The target is the Toprim domain of recombination protein RecR from Anoxybacillus flavithermus.

Target sequence: SIICVVQDPKDVIAMEKMKEYNGLYHVLHGAISPMEGIGPEDIKIAELLRRLQDETVQEVILATNPNIEGEATAMYISRLLKPTGVKITRIAHGLP

Starting minibinder sequence: MNHDFSKYTDRELLVRMYELIGKVLALLREADNRGGARVVFSDEMNALIEEFLDALDEFFRRR

In silico complex, binder last:
Amino acid sequence: SIICVVQDPKDVIAMEKMKEYNGLYHVLHGAISPMEGIGPEDIKIAELLRRLQDETVQEVILATNPNIEGEATAMYISRLLKPTGVKITRIAHGLP
Amino acid sequence: MNHDFSKYTDRELLVRMYELIGKVLALLREADNRGGARVVFSDEMNALIEEFLDALDEFFRRR
Repeated sequence: SIICVVQDPKDVIAMEKMKEYNGLYHVLHGAISPMEGIGPEDIKIAELLRRLQDETVQEVILATNPNIEGEATAMYISRLLKPTGVKITRIAHGLP
Repeated sequence: MNHDFSKYTDRELLVRMYELIGKVLALLREADNRGGARVVFSDEMNALIEEFLDALDEFFRRR
């Protein structure tokens, strides 16, 4: 299966509206922000890792917002998941 | 492979972390311009990511 990682439940709705993705979602409920003191332990990253251990996942799509915090989050998750051997991709968007 | 940030102040860590994120974002924009909707992180990006994550680990270790 494929899991698309997003920051917020509203992002699932946005992704569904594009009608180009028909897989599973993982909602982090936040993003890493060093300036605001929000670290990896403050969002649902550990839950993602456990989910990957329990499921046969072929690809993780990092679809966090295309901004500084979203990218920091994607960068963290990419290293965390690298030892599992799962394919990791980042949705490339134009940045503001 | 590990970068030692133990002598950086919290402010210096923040500055470096945000600089590293900016460099990765710039590289992602270049990769996107070459025609990928979904991008695999390159070796150059991964090197910057590792430095960022070492700084991030140190920053939150202090809390």

None of these binders has been made or tested, and all structures and effects on binding are computed predictions.

What does L25M do to the starting design, whose L25 in helix 1 rests against target E71? Predicted binding is much stronger, and this variant becomes the parent. M25 keeps that contact and adds target N67 and I68, probably because its longer, flexible side chain follows the surface better than branched leucine.

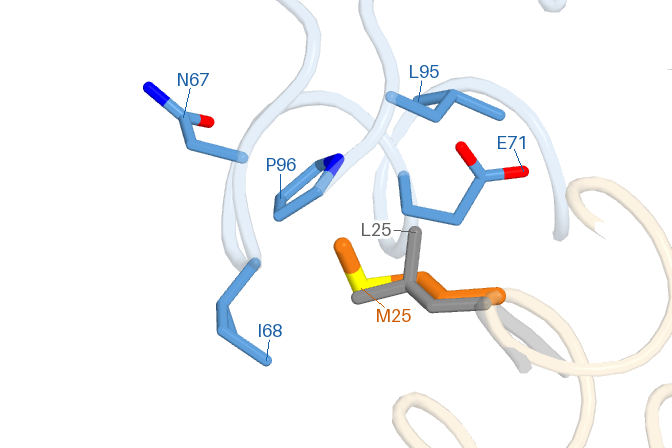
L25M, with the old side chain gray, the new one orange, and target N67, I68, E71, L95 and P96 blue. Only one of the repeated predictions is pictured each time, with dashes for its possible hydrogen bonds; the discussion ignores those that don't recur across predictions.

F60 in binder helix 2 lies across target P34, G37, I38 and G39, so what follows from F60M? Predicted binding is about the same, and the parent stays. M60 touches only target G39, suggesting that the ring's broader coverage adds little.

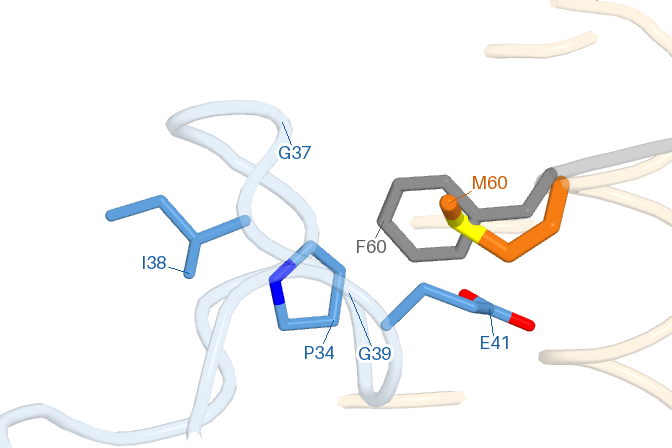
F60M beside target P34, G37, I38 and G39.

How does D32I/E50R fare, when binder D32 touches target A92 and binder E50 forms a salt bridge with target R79? It is expected to bind much like the parent, which is kept. I32 still meets target A92, while R50 puts a positive charge beside target R79. The lost bridge may matter little, unless the mutations offset each other.

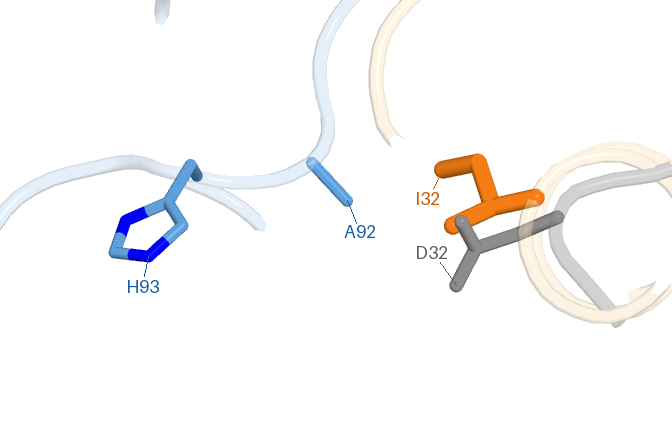
D32I near target A92 and H93.

Binder Y18 contacts target P34, M35 and I68 and hydrogen-bonds to the M35 backbone, while binder I49 touches target M75. What happens with Y18F/I49L? The pair is predicted to weaken binding greatly. L49 still meets target M75, but F18 loses the hydrogen bond and target P34, and binder I21 and M25 also lose some packing. The missing hydroxyl is a plausible cause, though this trial does not isolate it.

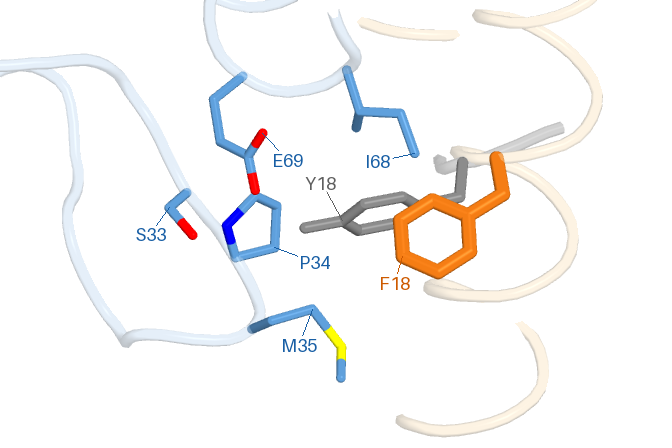
Y18F beside target P34, M35 and I68.

What about F41Y/E50D, where binder loop residue F41 sits against target S78 and R90, and binder E50 pairs with target R79? This variant is predicted to bind better and becomes the parent. Y41 keeps the ring's contacts and adds a hydrogen bond to target E71, which binder V24 now touches too, and D50 preserves the salt bridge. A hydroxyl suits a nearby carboxylate, but either mutation could contribute.

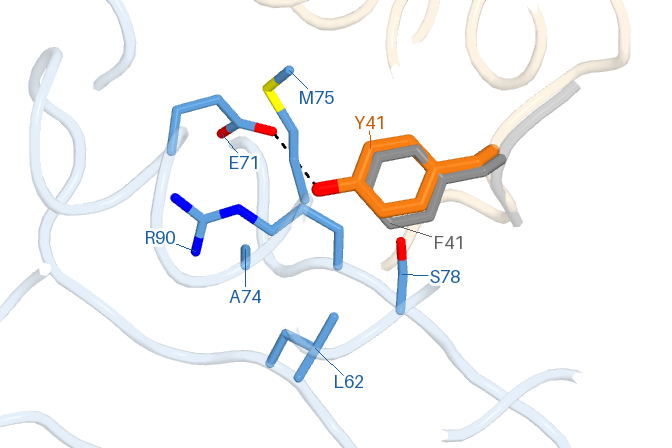
F41Y among target E71, S78 and R90.

In this parent, M25 contacts target N67, I68, E71 and P96, and binder L28 contacts target E71, R90 and L95. What does M25N/L28Q do? Predicted binding is much weaker. N25 only grazes target H93, while Q28 meets target R90 and H93 and hydrogen-bonds to the I91 backbone. Further hydrogen bonds form nearby, yet they apparently cannot replace the packing of the nonpolar side chains.

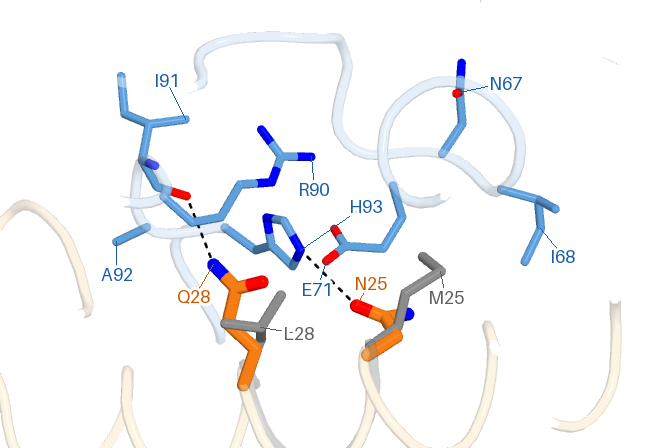
M25N/L28Q with target N67, I68, E71, R90, I91 and H93.

Binder R38 bridges to target E59 and rests on target I61 and T89. How does M25H/R38N fare, which also replaces the methionine lying against target I68 and E71? It is expected to be a weaker binder. H25 touches only target L95, and N38 meets target T89 and I91 without a salt bridge. Losing methionine's fit is a likely contributor, given the effect of L25M alone.

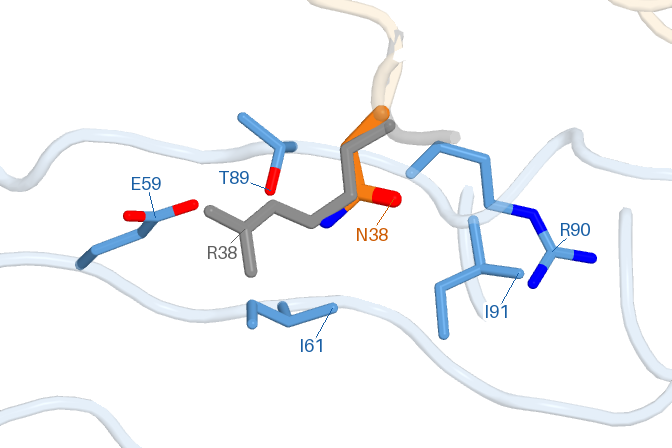
R38N near target E59, I61, T89 and I91.

What comes of F52L/F60H, given that binder F52 covers target A72 and M75 and binder F60 covers the target loop around G37? The variant is predicted to bind far worse. L52 loses target A72, and H60 trades its contacts for packing and a hydrogen bond with target E41. Since F60M is tolerated, the smaller residue at 52 is suspect, though a polar histidine may also cost something.

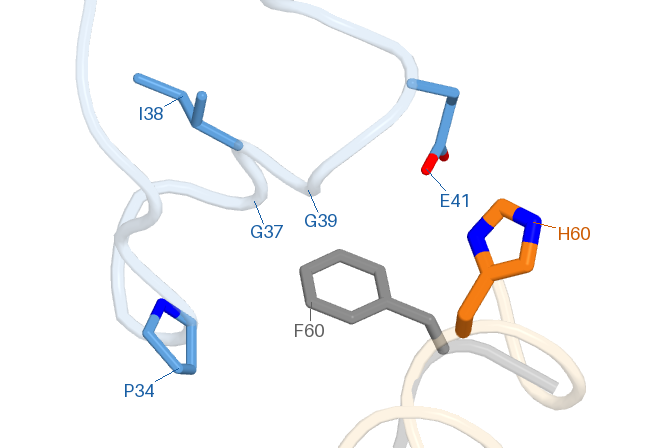
F60H beside target P34, G37, G39 and E41.

Binder V24 touches target E71 and M75, and binder D50 pairs with target R79. What is the effect of V24R/D50E? It is predicted to weaken binding sharply. R24 gains a salt bridge with target E71, but E50 scarcely reaches target R79, and binder I21, M25 and L28 each lose some packing. Earlier parents carry E50, so the bulky arginine disturbing its neighbors seems the likelier cause.

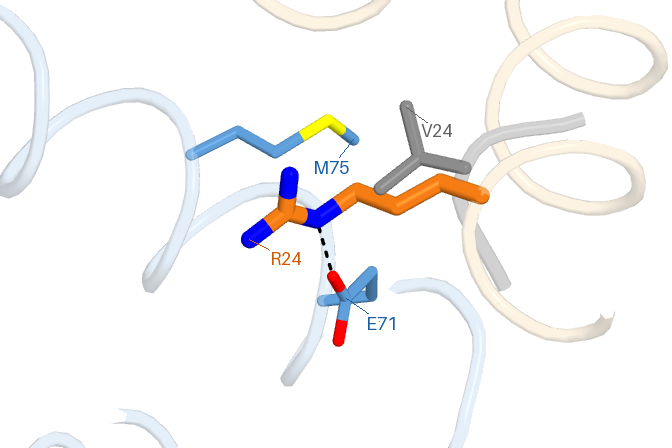
V24R next to target E71 and M75.

How does L28F/F60Y compare with the parent, whose L28 meets target E71, R90 and L95 and whose F60 meets target P34 and G37 through G39? Predicted binding is far weaker. F28 shifts to target R90, I91 and A92, and binder M25 and R29 lose target P96. Y60 hydrogen-bonds to the target backbone at I38 and G39 but packs less widely. Either change could be responsible.

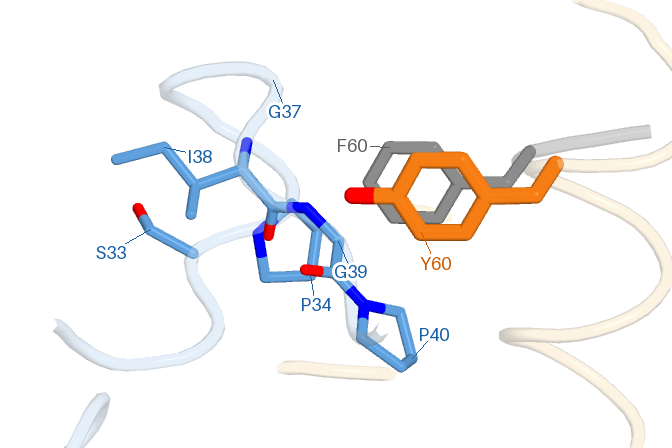
F60Y beside target P34, I38 and G39.

What does L28Y do alone, replacing the same leucine against target E71, R90 and L95? The variant is predicted to bind worse. Y28 hydrogen-bonds to target E71 and touches target A92, but binder V24 loses target E71, and binder M25 and R29 again lose target P96. An aromatic ring here may be too bulky for its neighbors to stay seated.

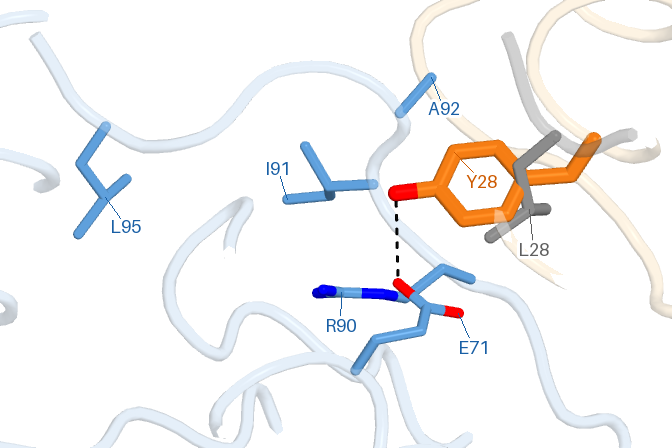
L28Y among target E71, R90, A92 and L95.

Binder I21 nestles among target I68, E71, A72 and M75, while binder V40 only brushes target I88 and T89. What follows from I21E/V40L? This is expected to be a much weaker binder. L40 reaches target K87, E21 loses target E71, and binder Y18 loses its hydrogen bond. Placing a carboxylate in a largely nonpolar patch near another glutamate is probably costly, although V40L is not ruled out.

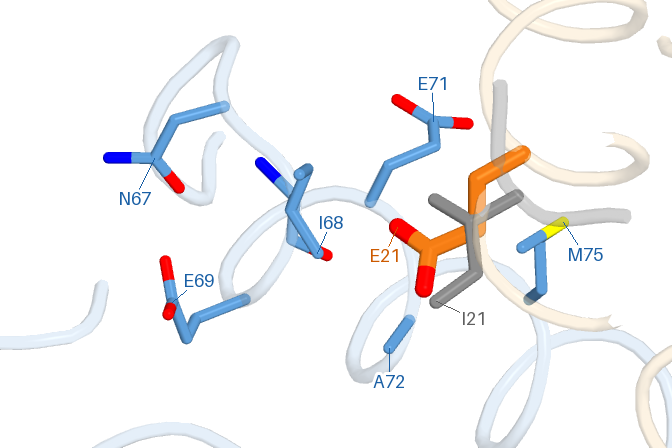
I21E among target I68, E71, A72 and M75.

What about D32A/L53V, where binder D32 touches target A92 and binder L53 touches target Y76 and R79? The pair is predicted to strengthen binding and is carried into the new parent. A32 hardly meets target A92, and V53 keeps leucine's partners. Binder A37 gains a backbone hydrogen bond with target A92, while target R79 gains a hydrogen bond with binder D50 and a salt bridge with binder D54. Smaller side chains may let their neighbors settle closer, but the two effects cannot be separated.

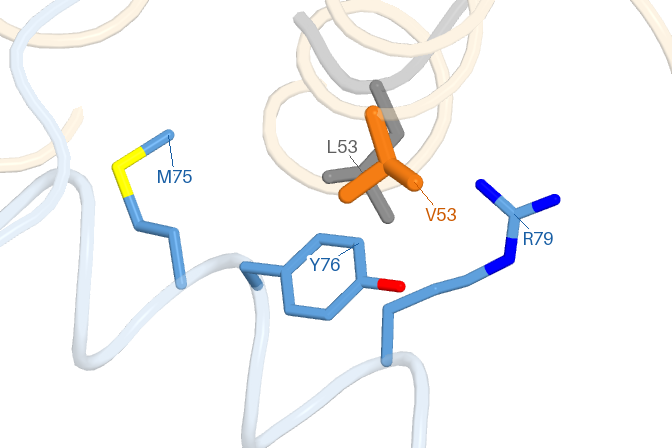
L53V beside target M75, Y76 and R79.

Binder L20 skims target M75, and binder L56 sits against target I32, P40 and Y76. How does L20R/L56F fare? Predicted binding is weaker. R20 remains peripheral, and F56 keeps leucine's partners while adding target P34, so the contacts do not explain the loss.

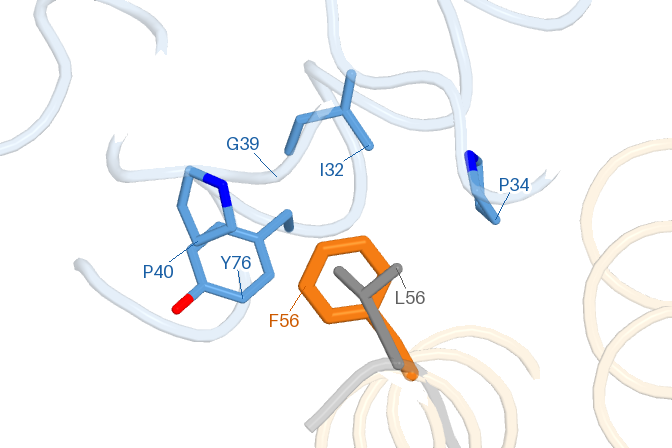
L56F among target I32, P34, P40 and Y76.

What does R29V/F60I do, when binder R29 touches target P96 and hydrogen-bonds to its backbone, and binder F60 spans target P34 and G37 through G39? Predicted binding is essentially unchanged, so the parent stays. V29 meets target L95 and I60 meets target P40. Both original residues seem replaceable, in keeping with F60M.

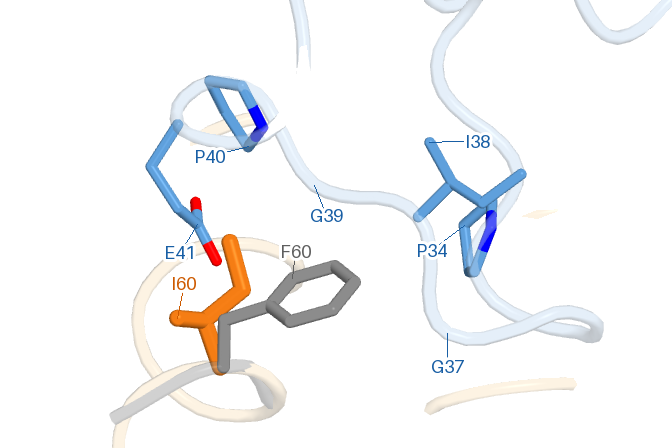
F60I near target P34, G37, G39 and P40.

Binder L14 lies on target P34 and M35, and binder L56 on target I32, P40 and Y76. What happens with L14F/L56Y? It is predicted to bind worse. F14 keeps the same partners, and Y56 adds target P34, G39 and a hydrogen bond to the I38 backbone. Other contacts appear too, though binder Y18 loses its packing against target M35. The contacts give no clear explanation, but both trials with a ring at 56 hint at crowding.

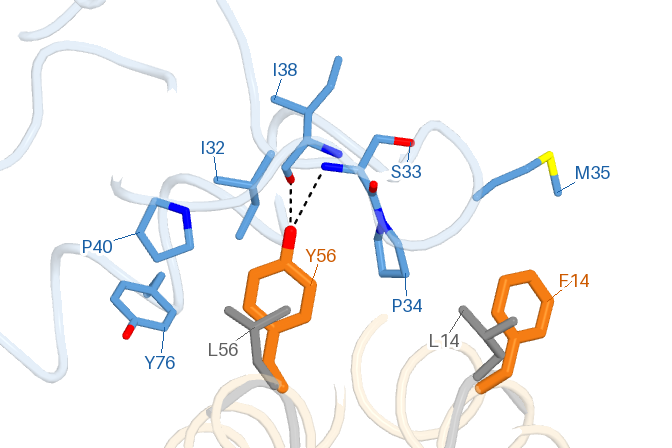
L14F/L56Y with target I32, P34, M35, I38, P40 and Y76.

What does R38E do, replacing the binder arginine that pairs with target E59 and lies along target I61 and T89? The variant is expected to bind about as well as the parent, which is retained. E38 loses those contacts and sits near the like charge of target E59. This loop position apparently contributes little, perhaps because water screens the charges.

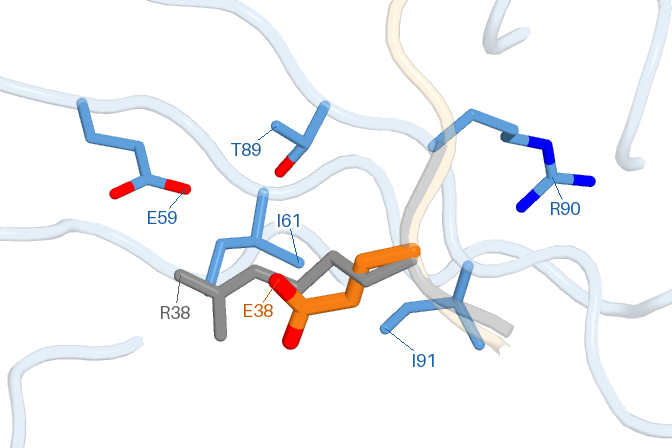
R38E near target E59, I61 and T89.

The best design overall carries L25M/D32A/F41Y/E50D/L53V and is predicted to bind much better than the start.

Final sequence: MNHDFSKYTDRELLVRMYELIGKVMALLREAANRGGARVVYSDEMNALIDEFVDALDEFFRRR

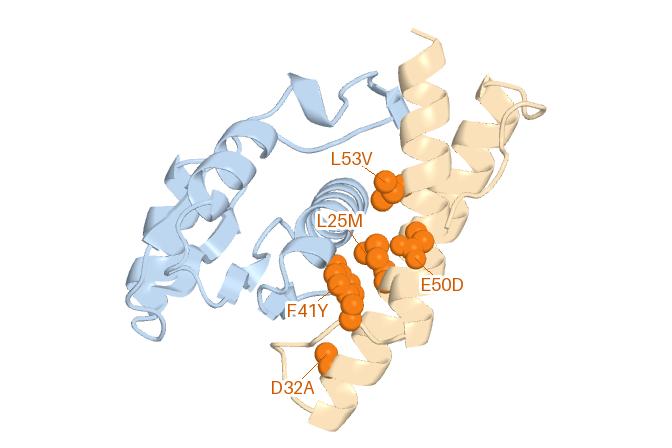
The final complex, with the target pale blue, the binder pale orange and side chains that differ from the start as orange spheres.

The predictions favor a binder that covers target I68, E71, A72 and M75 with well-fitted nonpolar side chains. Methionine at binder position 25 has the clearest support, and leucine is preferred to tyrosine at 28. Paired mutations suggest keeping binder I21, V24 and F52, along with L56 against target I32, P40 and Y76. They also favor binder Y18 and Y41, which combine packing with hydrogen bonds to target M35 and E71, and small residues at 32 and 53. The best design faces target R79 with binder D50 and D54, although the charge at 50 may be dispensable.

Binder position 38 tolerates charge reversal, 60 accepts other nonpolar residues, and 29 appears flexible. The predictions argue against polar or charged replacements at 21, 24 and 25, against aromatic rings at 28 and probably 56, and against gaining a hydrogen bond or salt bridge at the expense of the central packing.